Interviewer: The target is a serine/threonine-protein phosphatase.

Target sequence: MDQLCVFSVSGDIHGQYTDLLRLFEYGGFPPEANYLFLGDYVDRGKQSLETICLLLAYKIKYPENFFLLRGNHECASINRIYGFYDECKRRFNIKLWKTFTDCFNCLPIAAIIDEKIFCCHGGLSPDLQSMEQIRRIMRPTDVPDTGV

Starting binder: EDEFLKALKESGIEIWFEEDYKKTTKLSIEKEGNIMTFRIESKDGRPLKVDLINDKDDPEARKRKRIRKVFRKLR

Structure prediction before any mutation:
């Protein structure tokens, strides 16, 4: 059974662990469905640790069916202020928070699905007007179908 | 499908489409609580390839190592 025919592309989560679980209940728990998350997993909500840990666990277990991008809240300067640092400090320690920072620094910033659908967290490039501009900036030598 | 593109712009997420994407893919919108999900499905059942774009050259093995370190710290 080819599970790669369908992808669910999800936006901001911000520590809303219960909503994430419901999303998986309706869409299927990995690897029954393929997922691409566009970032902003932590901050603001009450359960950033549960949220990010579940997502990271799925990424490790199903690397071909589960993808995580970096949002602006996967950055130490922001999540030190908007809740994640405080959650890590309260429930564990600051060393854990620093370890998350190293992990977040490795997350990709964008994804292309089927060579036709560019996905990123909002505000990546306000001057972008076409897929061809994106390919030229990031990987100008790639030869995907541009649809021209 | 036009409704999908409008909802996408309202969500604050950036997804950009090649002009002929409708020939080979279906798009739909799902919402669970506060999480917006855009479902992308190939029309002919072929696998959808995902290409990742990094701001650095980071191999997948390094990413996995860093993730495993997080779980060690939770112990």
């Amino acid at each position: 059974m080819d599970q790669l025919c369908v992808f669910s592309v999800s936006g901001d989560i911000h520590g809303q662990y219960t909503d994430l679980l419901r999303l998986f209940e309706y869409g299927g728990f990995p690897p029954e469905a393929n997922y691409l998350f566009l970032g902003d997993y932590v901050d603001r909500g009450k359960q950033s640790l549960e949220t990010i840990c579940l997502l990271l666990a799925y990424k490790i277990k199903y690397p071909e069916n589960f993808f995580l991008l970096r949002g602006n809240h996967e950055c130490a300067s922001i999540n030190r202020i908007y809740g994640f640092y405080d959650e890590c400090k309260r429930r564990f320690n600051i060393k854990l928070w620093k370890t998350f920072t190293d992990c977040f620094n490795c997350l990709p910033i964008a994804a292309i699905i089927d060579e036709k659908i560019f996905c990123c967290h909002g505000g990546l490039s306000p001057d972008l007007q076409s897929m061809e501009q994106i390919r030229r900036i990031m990987r100008p030598t790639d030869v995907p179908d541009t649809g021209v | 499908e036009d409704e999908f593109l409008k909802a996408l712009k309202e969500s604050g997420i950036e997804i950009w489409f090649e002009e002929d994407y409708k020939k080979t893919t279906k798009l739909s919108i799902e919402k669970e609580g506060n999480i917006m999900t855009f479902r992308i499905e190939s029309k002919d059942g072929r696998p959808l390839k995902v290409d990742l774009i990094n701001d650095k050259d980071d191999p997948e093995a390094r990413k996995r190592k860093r993730i495993r370190k997080v779980f060690r710290k939770l112990r």

Designer: All structures and binding effects here are computed estimates, untested by experiment.

Interviewer: What does V50M/L74A do to the binder?

Designer: It makes binding far less likely, by the model. Binder V50, in strand 4, rests against target F7 and F67, while L74, in helix 2, meets target C53, F92 and L96. Methionine may fit poorly, or alanine may leave a gap, but the candidate has no reliable placement to tell us. The starting design remains the parent.

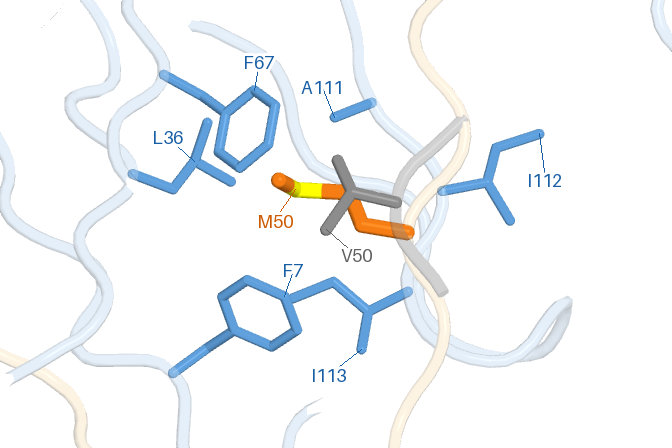
Binder V50M near target F7, L36 and F67, with the old side chain gray, the new one orange and target residues blue. In every panel, a dashed line is a polar contact in that particular model; the text counts only contacts that most of the models share.

Interviewer: And E60M, in helix 2?

Designer: Predicted binding is about the same, so the parent stays. The glutamate only grazes target K59, whereas methionine reaches target L56, C103 and L107. Binder I53 trades target F118 for I109, and binder R66 stops packing against target D102 and C106, which may offset the new hydrophobic contact.

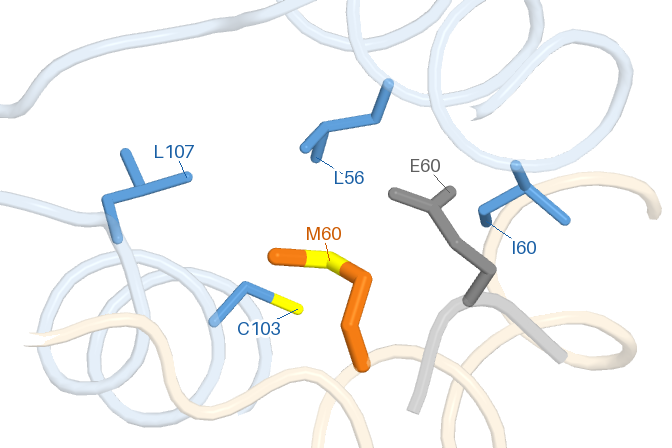
Binder E60M with target L56, I60, C103 and L107.

Interviewer: What about D51L, in strand 4?

Designer: The model finds it far less likely to bind. Binder D51 forms a backbone hydrogen bond with target I112 but lies near the like-charged target E115. Leucine would remove that repulsion, yet no dependable complex emerges, and the contacts don't explain why.

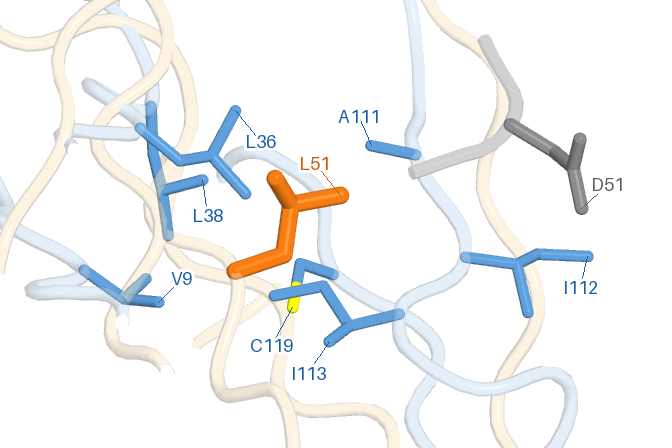
Binder D51L with target A111, I112 and I113.

Interviewer: How does the loop change R46M/P47S fare?

Designer: Binding becomes much less likely in the prediction, with no trustworthy pose. In the parent, R46 forms a salt bridge with target D114, and P47 leans on target L4. Methionine removes the charge and serine removes proline's rigidity, so either could unsettle this loop.

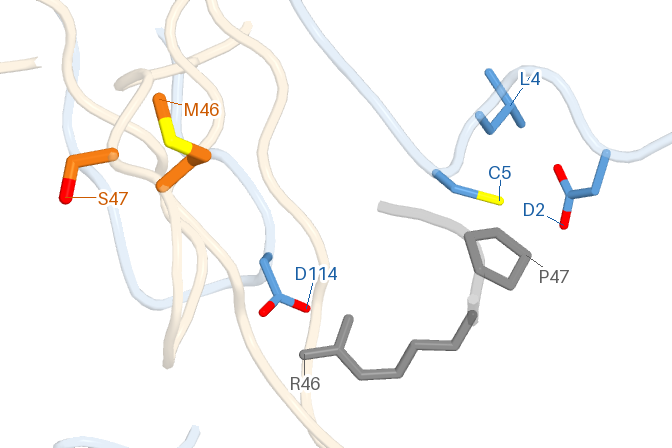
Binder R46M/P47S with target D2, L4, C5 and D114.

Interviewer: And V50M/K69H?

Designer: This candidate is also far less likely to bind, by the model, and its placement is uncertain. It alters both the strand contact with target F7 and F67 and binder K69's helix contact with target T99. Two setbacks now share V50M, which casts suspicion on methionine without isolating it.

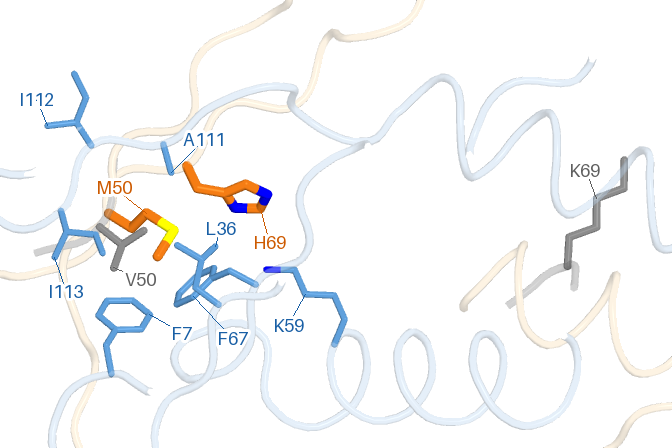
Binder V50M/K69H with target F7, L36, K59 and F67.

Interviewer: What happens with L27R, in strand 2?

Designer: The predicted chance of binding drops sharply. Binder L27 only brushes target I117, so lost contact seems an insufficient explanation. A long, charged side chain may be hard to accommodate here, though there is no reliable complex to confirm that.

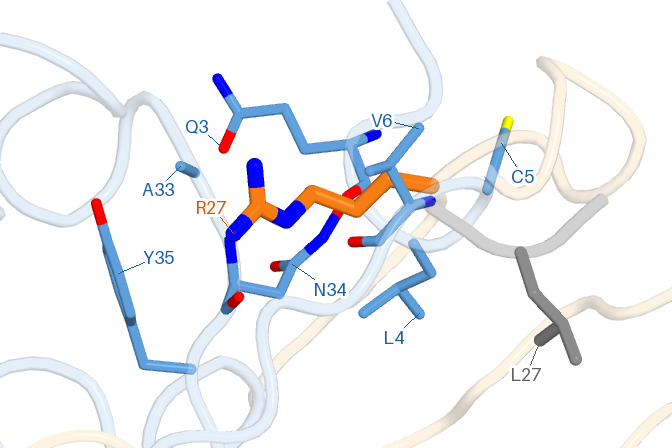
Binder L27R with target L4, C5, V6 and Y35.

Interviewer: And L27T/D55M?

Designer: It is far less likely to bind, and the model cannot place it convincingly. Threonine puts a small polar group at binder position 27, while methionine removes the charge of loop residue D55, which has no consistent target partner. Such sparse contacts leave the result unexplained.

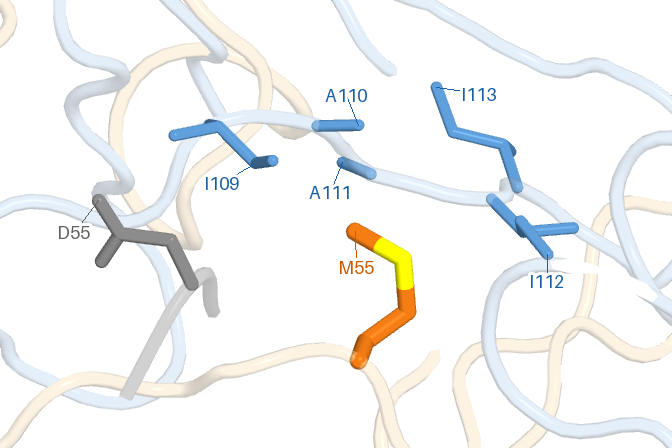
Binder D55M with target I109, A110, A111 and I112.

Interviewer: What does E32R/L52I do?

Designer: Modeled binding is much less likely, with no settled arrangement. Binder E32, in strand 2, lies against target R22 and L23, so arginine could bring two positive charges together. Binder L52, in strand 4, meets target F67 and P108, where isoleucine's different branching might fit badly. Either could be responsible.

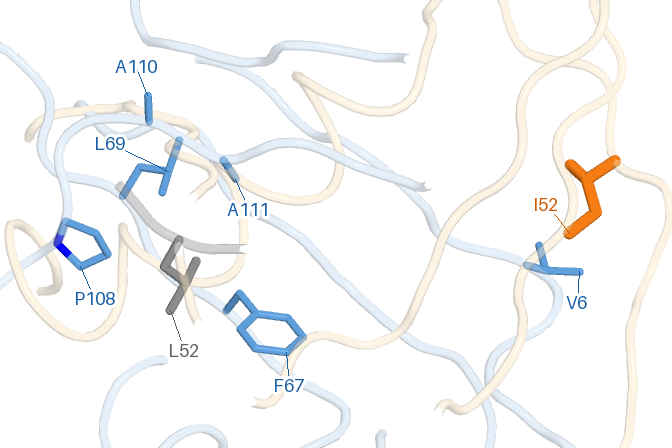
Binder L52I with target F67, L69 and P108.

Interviewer: How about G12L/R64K?

Designer: The model again makes binding far less likely and offers no credible placement. Binder G12, in a loop, lightly touches target G122, and binder R64, in helix 2, skims target I60. The loop may need glycine's small size or flexibility, but the two changes aren't separated.

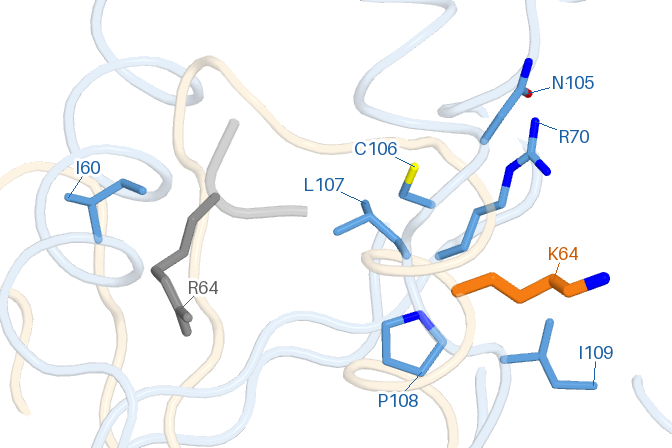
Binder R64K with target I60, C106 and L107.

Interviewer: What about E10K/E41K, in helix 1 and strand 3?

Designer: This candidate is more likely to bind, by the model, and becomes the parent. Binder E10 has no stable partner, while K10 just reaches target D12. Binder position 41 keeps its contact with target V6. Binder S11 gains a backbone hydrogen bond with target D12, binder I13 meets target S10, and binder K9 replaces E14 against target G122. A positive charge near that aspartate may help helix 1 settle, though neither lysine earns the credit alone.

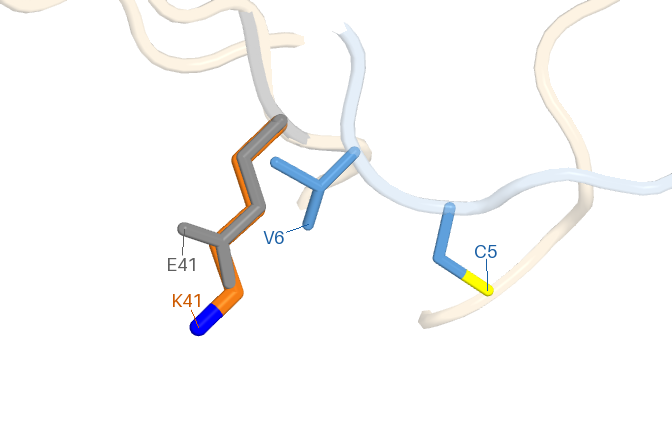
Binder E41K with target C5 and V6.

Interviewer: And D51E?

Designer: The predicted likelihood of binding hardly moves, so it isn't kept. Glutamate preserves the backbone bond to target I112, and the close approach to target E115's negative charge disappears. That repulsion therefore seems to cost little.

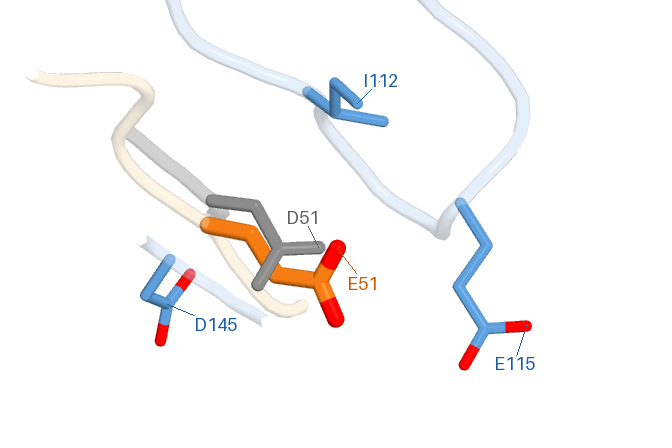
Binder D51E with target I112, E115 and D145.

Interviewer: What does K63L do in helix 2?

Designer: It makes binding more likely in the model and is carried forward. Lysine contacts target C106, while leucine also reaches target K59 and L107. It probably suits this largely nonpolar patch and avoids a positive charge near the target's lysine. The gain comes despite binder R64 losing a hydrogen bond to target I60's backbone and binder R66 losing contact with target C106.

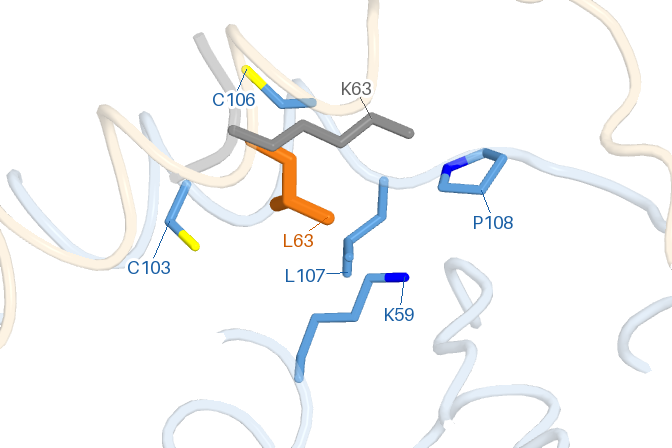
Binder K63L with target K59, C106 and L107.

Interviewer: And L27A/R66K?

Designer: It is predicted to be about as likely to bind as the parent, which stays. Alanine gives up the faint contact with target I117, suggesting that leucine isn't essential there. Binder K66 keeps a positive charge against target D102, still meets target C103 and adds target C106, without evident benefit.

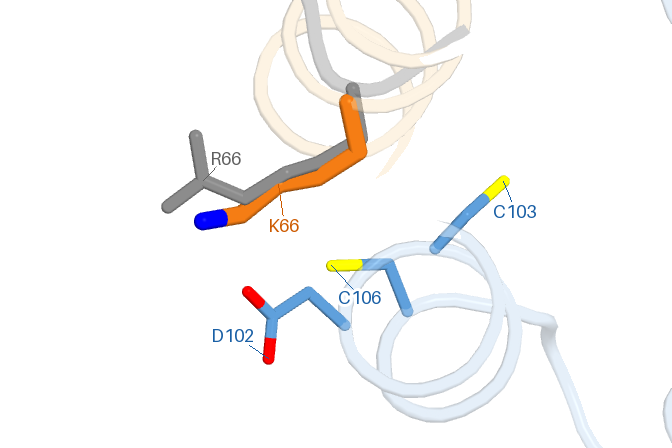
Binder R66K with target D102, C103 and C106.

Interviewer: How does F71V/K73Y fare, in helix 2?

Designer: By the model, binding is far less likely. Binder F71 nestles against target C53, L56 and A57, and valine holds none of them. Binder Y73 extends lysine's contact with target T99 to K95 and L96, but binder L63 slips off target K59 and L107. Losing phenylalanine's hydrophobic bulk is a plausible cause, although tyrosine may contribute.

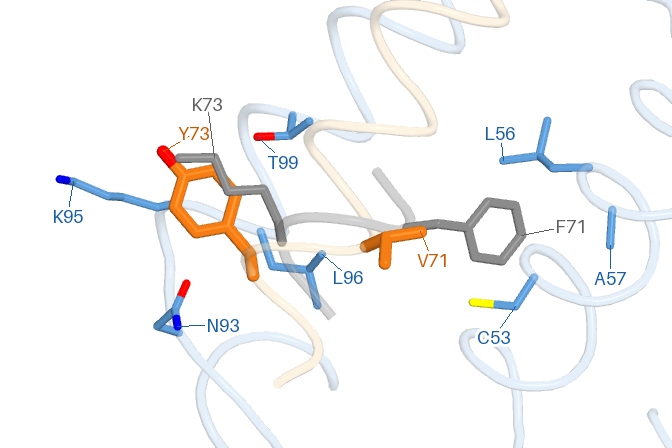
Binder F71V/K73Y with target C53, L56, A57, K95, L96 and T99.

Interviewer: What about S11L, in helix 1?

Designer: Predicted binding is essentially unchanged, and serine stays. Leucine gives up the backbone bond to target D12 for one to target G122 and touches target L38. Binder G12 shifts its backbone bond from target G122 to C120, and binder E14 from target C120 to F118. The strand pairing seems to slide, exchanging contacts for no net gain.

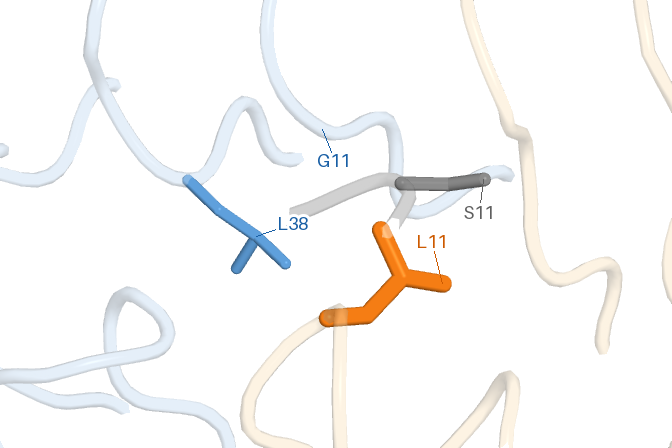
Binder S11L with target G11 and L38.

Interviewer: And F38L/V50L, in strands 3 and 4?

Designer: The model rates this candidate more likely to bind, making it the new parent. Binder position 38 keeps its backbone bond with target V9. Binder L50 retains target F7 and F67 and adds target L36, A111 and I113, while binder I53 gains target I134. Leucine appears to fill this hydrophobic pocket better than valine, and its branched shape may suit it better than methionine's. Still, F38L could share the credit.

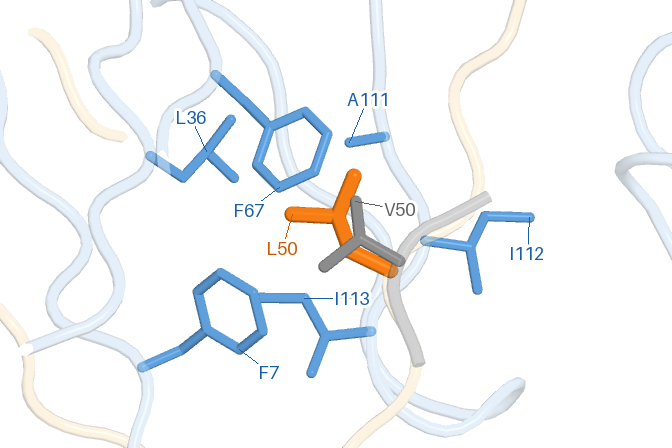
Binder V50L with target F7, L36, F67, A111 and I113.

Interviewer: What does D51E do on this parent?

Designer: It leaves modeled binding about as likely as before and isn't adopted. Once more, the backbone bond to target I112 survives, and easing the charge pairing with target E115 brings no clear advantage.

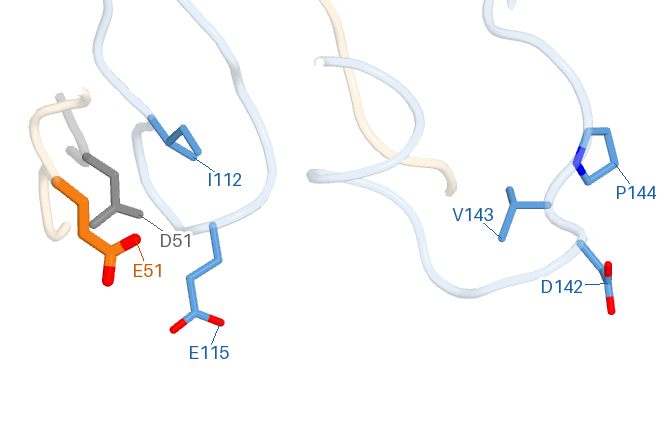
Binder D51E with target I112, E115 and D142.

Interviewer: How about L48T/N54F, in the loops flanking strand 4?

Designer: That candidate is predicted to be far less likely to bind. Binder L48 bonds to target L4's backbone and sits among target C5, V6, I113 and D114. The smaller, polar threonine keeps only target V6. Binder N54 grazes target P108, I137 and R139, whereas phenylalanine presses against target L107 and P108. The binder shifts, losing its backbone bonds to target D12 and G122. Either a weakened anchor or added bulk could displace it.

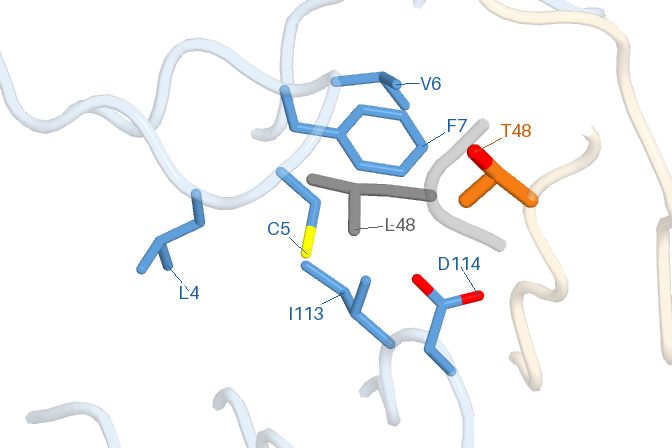
Binder L48T with target L4, C5, V6, I113 and D114.

Interviewer: And N54F/R64F?

Designer: Binding is much less likely, by the model, so the parent stands. Binder F54 meets target C106, L107 and P108, and binder F64 adds target K59 and P63 to arginine's contact with target I60. These contacts belong to a different pose, however. Both candidates containing N54F move, suggesting that the ring disturbs the fit, though it never appears alone.

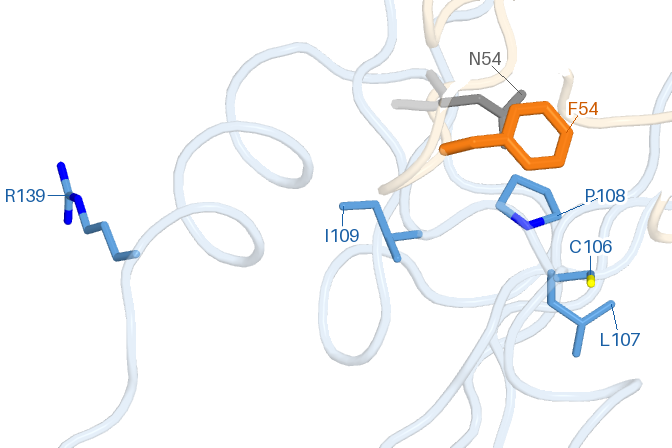
Binder N54F with target C106, L107, P108 and R139.

Interviewer: Which design comes out best overall?

Designer: The one carrying E10K/F38L/E41K/V50L/K63L, which is predicted to be far more likely to bind than the starting binder.

Its sequence: EDEFLKALKKSGIEIWFEEDYKKTTKLSIEKEGNIMTLRIKSKDGRPLKLDLINDKDDPEARLRKRIRKVFRKLR

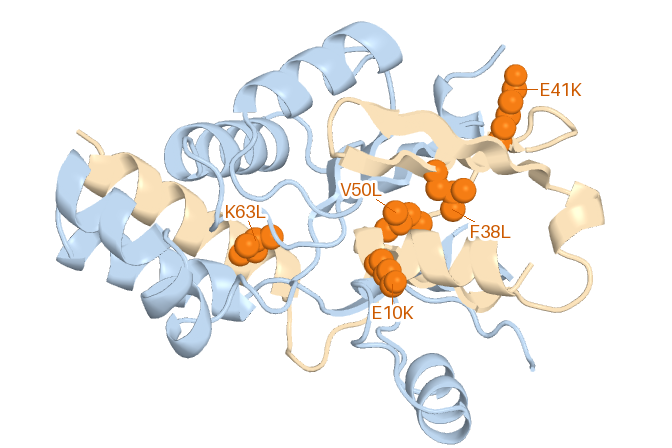
The whole final complex, with the target pale blue, the binder pale orange and side chains that differ from the start as orange spheres.

Interviewer: What does this target want from a binder?

Designer: The predictions favor strand pairing supported by hydrophobic packing. Binder strand 1 pairs with target F118 and C120, strand 3 runs along target C5 to G11, and strand 4 pairs with target A110 and I112. Binder I13, I35, L48 and I53 supply nonpolar side chains around those bonds, and leucine at binder position 50 appears to suit the pocket around target F7 and F67.

On binder helix 2, they favor leucine at 63, the only gain traced to a single change, alongside hydrophobic I67, V70, F71 and L74. Lysines at binder positions 10 and 41 are favored as a pair, and binder R46 provides a salt bridge to target D114. Either acidic residue serves at binder position 51.

The predictions argue against the binder changes D51L and L27R. From paired changes, they more tentatively discourage methionine at 50, phenylalanine at 54, bulk at 12, arginine at 32, disturbing 46 and 47, and shrinking 48, 71 or 74. Extra contacts seem to help only when the existing anchors and strand pairing stay in place.